# Reshaping a minibinder for a DUF835 protein

The starting design is a 77-residue minibinder that lays one of its strands alongside a strand of its target, a DUF835 domain-containing protein from Methanomicrobiales.

Target: MTVRLWCWPGVTFELGQLKVLVAPPERMAALLELPEIVNFHTRYLHHGRSEVLFRVPPIRSEHFEPMTCATLEELMAAVRSSFHTVLMVEWSPALAAGLEVEERGRRMARLTAALKRRADSSIVIVFAPAMDEALRQVSAGADQTVWLVPRPAEPRPTVTVAARAKAQRTLTEA

Starting design: HERLTVRPRIDEDGNLIVTIEDDDGEEIVIEQPPPGRPPKIIEVRPEGSDEELVIEKRRENGRVVATPRIAPIPRRQ

A model of the two together, with the target as the first chain:
């Protein structure tokens, strides 16, 4: 069985990888509409009111477990206790608000380690609509950071590849 | 849309930066610290194809360079 999520060209989310996704909430909502979200067991962690869950029809499945984390410690506990195939974290800067720089650094290092450990057997995605200094620590330890928001222009193209007509997403295989 | 421009590069810190742009000018940027595996770009592969676009790292003139390449899909991997 191939376990992965795929919505965008060049971007796959696979077992064994921790990835950070910087994207508008409506783009993350597209991931939640994939059938894999309920065909697998998915835990979705968020702080306060989710910016993403309100953009999709309510997901009514025992395989999908949204949880609110009020603090960074609650988030870490939920990450460490997760055994879901897919772990999604909607990052909020509020989780790191009010922490001194050195304490924030220590707690974010612990969170990153917990996320990487979880990724050994899960698809782990940390999502935010914008990068911040705390999230950059997670990004530095992640396998990839994917940006669906504008970045500074690249110096030059090195390859142009024509996409083929009728290319299909590969979402799952039995 | 049917055409993607793929621009791989290695930055000064050794990170792989892959910019993927469609005909409408929308961009996806993948940042990957070393020594991670280069990404595959599935949109190049037609349904039923045994080929995919992969990004390869090579050493040229003492520098690491990222180069896109069409490659066969490994059998039943």
């Amino acid at each position: 069985m191939t376990v992965r999520l795929w919505c965008w060209p060049g971007v796959t989310f696979e077992l064994g990888q921790l990835k950070v996704l910087v994207a508008p909430p409506e783009r993350m909502a597209a991931l939640l509409e994939l059938p894999e979200i309920v065909n697998f067991h998915t835990r979705y962690l968020h702080h306060g009111r989710s910016e993403v869950l309100f953009r999709v029809p309510p997901i009514r499945s025992e395989h999908f477990e949204p949880m609110t984390c009020a603090t960074l410690e609650e988030l870490m506990a939920a990450v460490r206790s997760s055994f879901h195939t897919v772990l999604m974290v909607e990052w909020s800067p509020a989780l790191a608000a009010g922490l001194e720089v050195e304490e924030r650094g220590r707690r974010m290092a612990r969170l990153t380690a917990a996320l990487k450990r979880r990724a050994d057997s899960s698809i782990v995605i940390v999502f935010a609509p914008a990068m911040d200094e705390a999230l950059r620590q997670v990004s530095a330890g992640a396998d990839q950071t994917v940006w669906l928001v504008p970045r500074p222009a690249e110096p030059r193209p090195t390859v142009t590849v024509a996409a083929r007509a009728k290319a299909q997403r590969t979402l799952t295989e039995a | 849309h049917e055409r993607l421009t793929v621009r791989p590069r290695i930055d000064e810190d050794g990170n792989l930066i892959v910019t993927i742009e469609d005909d409408d000018g929308e961009e996806i940027v993948i940042e990957q610290p070393p020594p991670g595996r280069p990404p595959k770009i599935i949109e190049v592969r037609p349904e039923g194809s045994d080929e995919e676009l992969v990004i390869e790292k090579r050493r040229e003139n003492g520098r690491v360079v990222a180069t896109p390449r069409i490659a066969p899909i490994p059998r039943r991997q």

On the binder's third strand, V29 and E31 make backbone hydrogen bonds with target W147 and T145. Binder L4, I20 and I28 gather around target P9, while binder R9 forms a salt bridge with target E154. Every structure here, and every verdict on whether a change helps or harms binding, is computed rather than measured.

## 1. P8I

Binder P8, in the first strand, grazes target T158. What does isoleucine do here?

Prediction: The modelled interface improves, and this design becomes the current lead. I8 makes a backbone hydrogen bond with target T158 and rests against V159, though binder I28 leaves target P9. Unlike proline, isoleucine has a backbone NH, which probably helps the chains pair.

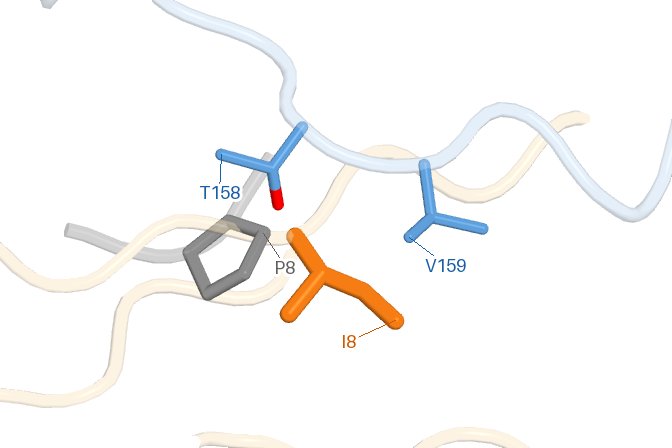
P8I beside target T158 and V159, with the old side chain gray, the new one orange and target residues blue. These views use one predicted model apiece and draw its polar contacts as dashes; the text goes by what most predictions agree on, which may be fewer bonds.

## 2. H1W+L53Y

Binder H1 has no stable partner, and L53, in the fifth strand, touches target V161. How do larger aromatics fare?

Prediction: The design ranks far worse. The binder shifts, with W1 against target A165 and K166, and Y53 against target A163. Either change could be responsible.

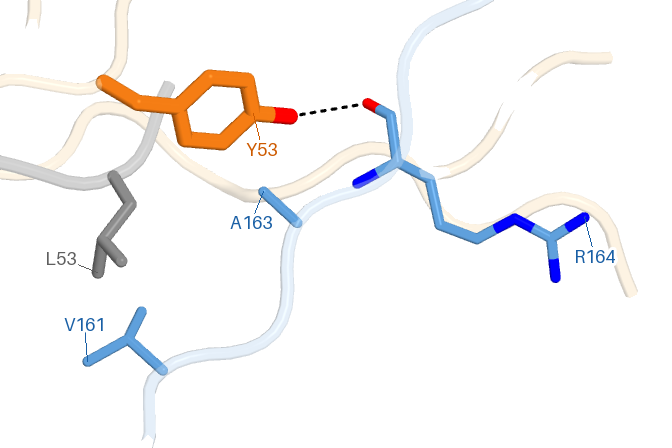
L53Y with target V161, A163 and R164.

## 3. D23E+K40Y

Neither D23, in a binder loop, nor K40, in the fourth strand, holds a target contact. Does changing them matter?

Prediction: This is a better predicted binder, and both changes are kept. Neither new residue steadily engages the target. Elsewhere, binder I10 meets target E173, binder P33 meets target D143, and binder R37 nears the like-charged target K116. These contacts do not show which change helps.

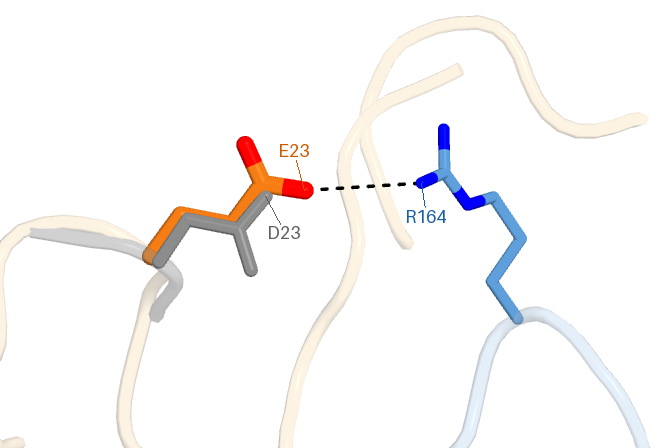
D23E with target R164.

## 4. E31P+Q32L

Binder E31 pairs with the backbone of target T145, touches W147 and forms a salt bridge with R151. Its neighbor Q32 hydrogen-bonds to target Q144. What happens with proline and leucine?

Prediction: The modelled interface deteriorates sharply, and the binder cannot be placed reliably. Proline cannot donate a backbone hydrogen bond and both polar side chains are gone, so either change may contribute.

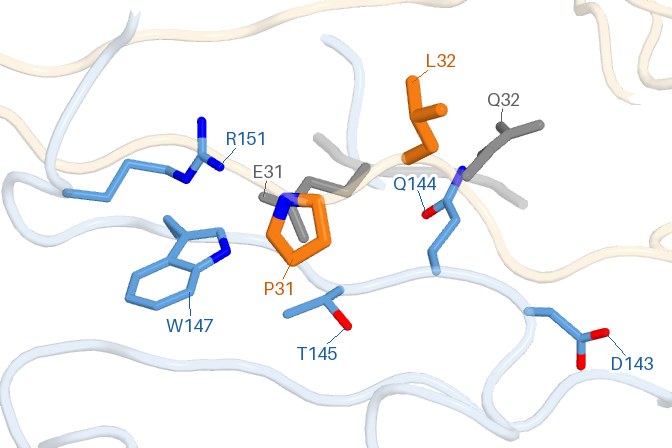
E31P+Q32L laid onto the earlier pose, with target D143, Q144, T145, W147 and R151.

## 5. P38N

Binder P38 sits in a loop and brushes target D143. How does asparagine compare?

Prediction: The change is computed to be favorable and joins the current lead. N38 has no lasting target contact, but the binder repositions. Its R37 gains a salt bridge with target E14, and its Y40 hydrogen-bonds to target Q17 and K19, while the contacts gained in design 3 disappear. Removing proline may free the loop to allow this arrangement.

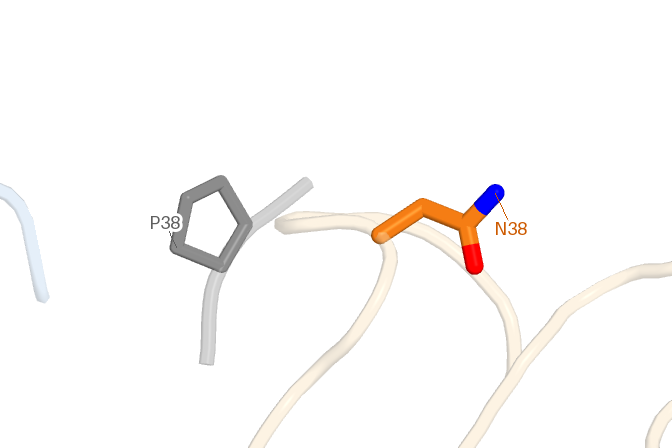
P38N, with the old binder laid onto the new pose.

## 6. I30N

In the third strand, binder I30 nestles against target G10, V11 and Q144. What does asparagine do there?

Prediction: A much weaker binder is expected, with no dependable placement on the target. A polar amide probably gives up water here without finding compensating hydrogen bonds.

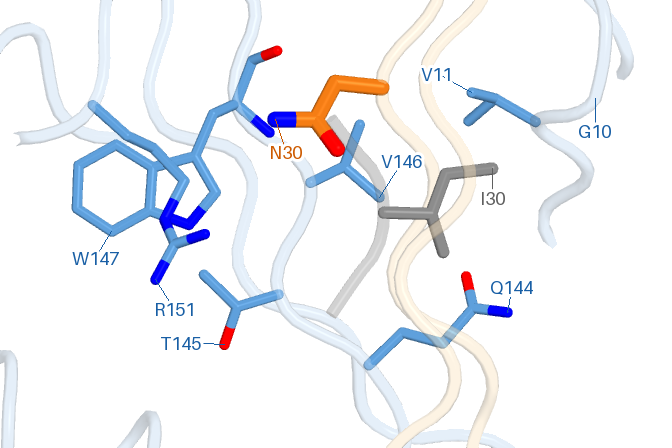
I30N laid onto the earlier pose, with target residues including G10, V11 and Q144.

## 7. E60V

Binder E60, in the fifth strand, has no regular target partner. What follows from valine?

Prediction: The design ranks worse. V60 also finds no partner, but the binder moves and its R37 loses the salt bridge to target E14. Local contacts do not explain why.

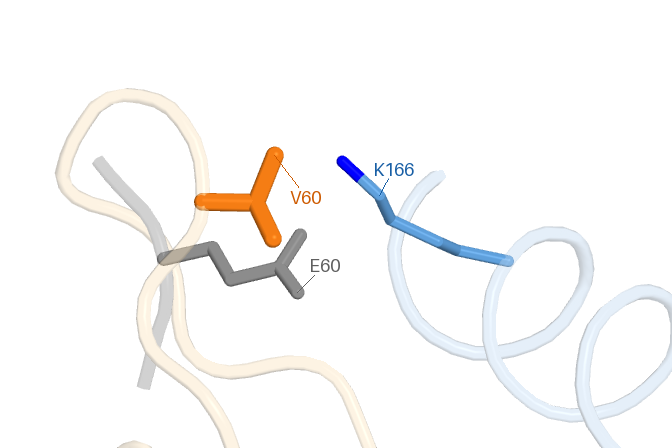
E60V with target K166.

## 8. A66L

Binder A66, in the sixth strand, makes no consistent target contact. How does the bulkier leucine fare?

Prediction: This is a far poorer predicted binder. L66 stays off the target, yet the pose changes. Binder R37 and Y40 lose their links to target E14, Q17 and K19, and binder E43 approaches the like-charged E14. The extra bulk may disturb the binder's own fold.

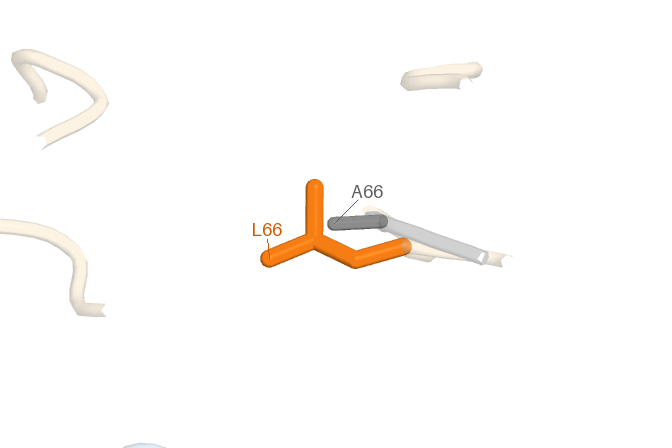
A66L, with the old binder laid onto the new pose.

## 9. R45N

Binder loop residue R45 lies against target W6, close to the positive target R4. What does a neutral asparagine bring?

Prediction: The modelled interface deteriorates. In a shifted pose, N45 meets target A165 and K166, and binder P46 takes over at W6. Binder I30, Q32 and Y40 lose links to target G10, Q144 and Q17, respectively. Those losses may outweigh any relief from repulsion.

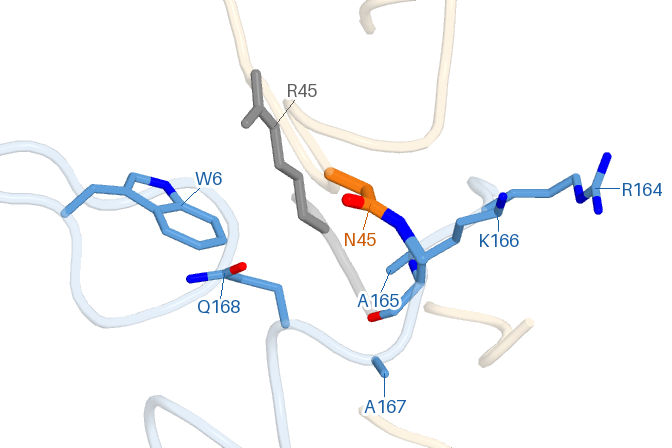
R45N with target residues including W6, A165 and K166.

## 10. I10V

Binder I10, in the first strand, only skims target A163. Does trimming one carbon matter?

Prediction: The change is computed to be unfavorable. V10 holds no target contact, the binder moves, and its Q32 loses the hydrogen bond to target Q144. Isoleucine may be supporting the binder's internal packing.

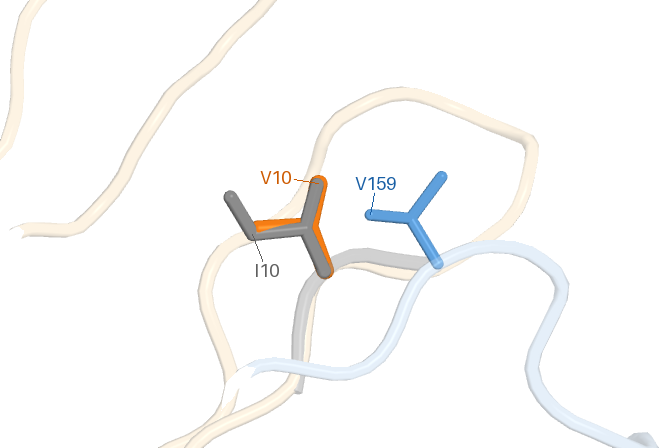
I10V with target V159, the old binder laid onto the new pose.

## 11. I20S

From the second strand, binder I20 presses against target P9. What happens with serine?

Prediction: The design ranks far worse. S20 scarcely reaches P9, and the shifted binder loses hydrogen bonds to target G10, K19 and Q144, although binder D22 gains a salt bridge with target R27. Small, polar serine likely leaves a gap in the hydrophobic cluster around P9.

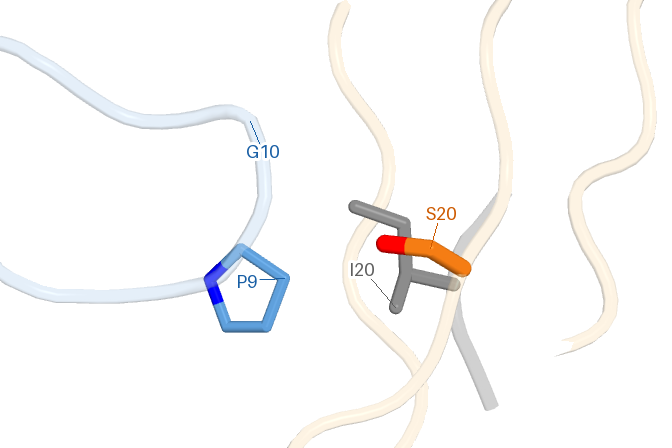
I20S with target P9 and G10.

## 12. R37H

Binder R37 reaches from its loop to form a salt bridge with target E14. How does histidine compare?

Prediction: Weaker binding is expected. The pose shifts, leaving H37 in faint contact with target Q17 and D143. Shorter and mostly neutral, histidine probably cannot replace arginine's charge pairing.

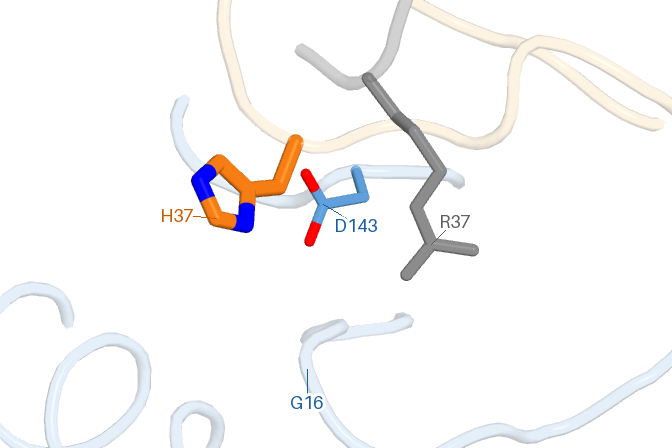
R37H with target G16 and D143, the old binder laid onto the new pose.

## 13. V6D

Binder V6, in the first strand, lightly touches target V159. What does aspartate do here?

Prediction: The modelled interface deteriorates greatly. D6 has no stable partner, and the displaced binder gains salt bridges with target R27 and R136 while its L4, V29 and R37 lose target P9, R151 and E14, respectively. Aspartate suits strands poorly and may unsettle the fold.

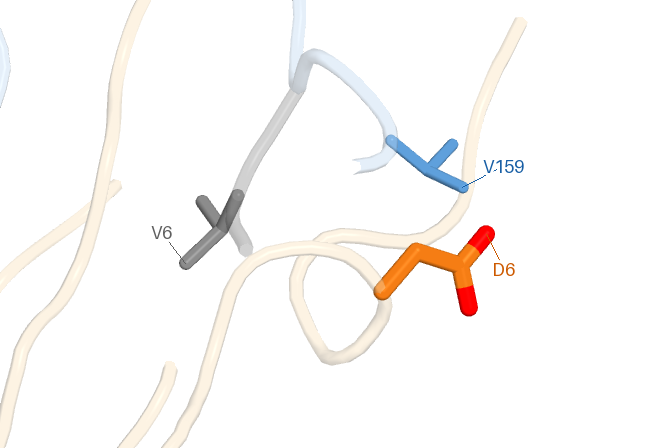
V6D with target V159, the old binder laid onto the new pose.

## 14. L4V

Binder loop residue L4 leans on target P9. How does valine fare?

Prediction: This is a poorer predicted binder. V4 loses that contact, and as the pose shifts, binder Q32 and R37 lose their bonds to target Q144 and E14. Valine is hydrophobic too, but seems too short.

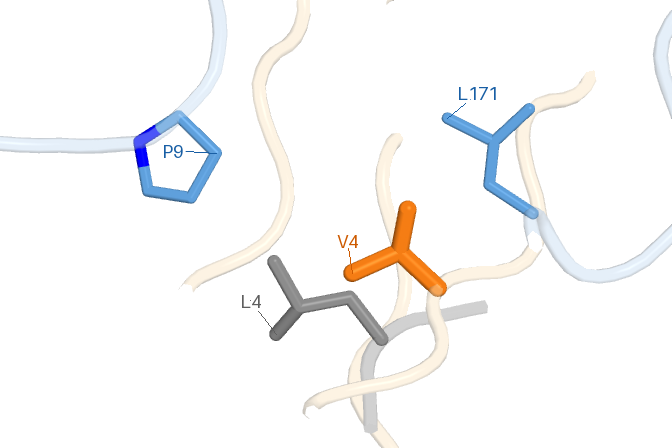
L4V with target P9 and L171.

## 15. R7F

Binder R7, in the first strand, sits near another positive residue, target R156. What follows from phenylalanine?

Prediction: The design ranks worse. F7 finds no steady partner, and the binder shifts, its R37 and Y40 losing bonds to target E14, Q17 and K19. Removing the like charge apparently gains too little, though the cause of the shift is unclear.

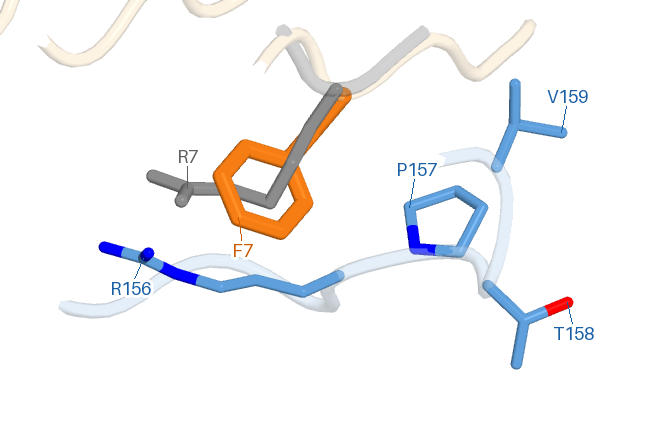
R7F with target R156, P157, T158 and V159.

## 16. V29E

Binder V29 pairs with the backbone of target W147 and rests against both W147 and R151. What happens with glutamate?

Prediction: The change is computed to be strongly unfavorable, and no trustworthy pose emerges. Glutamate could in principle pair with target R151, but valine's nonpolar surface and preference for strands probably matter more.

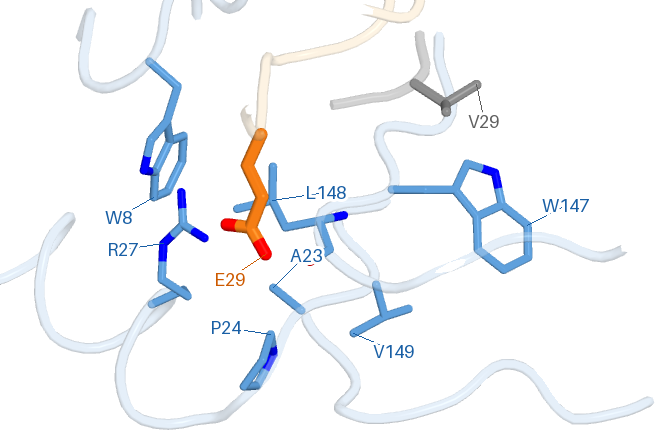
V29E laid onto the earlier pose, with target residues including W8, R27, W147 and L148.

## What this target wants

The best design is design 5, which carries P8I+D23E+P38N+K40Y. It ranks far better than the start, and its interface is predicted with confidence.

Final design: HERLTVRIRIDEDGNLIVTIEDEDGEEIVIEQPPPGRNPYIIEVRPEGSDEELVIEKRRENGRVVATPRIAPIPRRQ

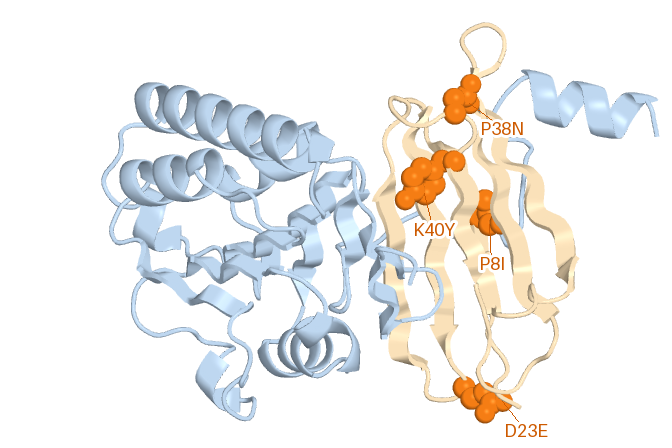
The final complex, with the target pale blue, the binder pale orange and side chains that differ from the start as orange spheres.

The predictions favor a binder strand paired with target T145 and W147, with branched hydrophobic residues at binder positions 29 and 30, followed by polar E31 and Q32 for target R151 and Q144. Around target P9, they favor nonpolar side chains with enough reach, as in binder L4 and I20. Polar contacts complete the modelled site: binder R37 pairs with target E14, and binder Y40 hydrogen-bonds to target Q17, K19 and Q144, although K40Y is never tested alone.

Isoleucine at binder position 8 and asparagine at 38 both rank above proline, even though neither is among the final design's main contacts. The predictions argue against polar replacements at binder positions 6, 20, 29 and 30, shorter side chains at 4 and 10, and valine at 60 or leucine at 66. They also favor keeping binder R7 and R45 over the neutral replacements tried, despite the positive target residues nearby.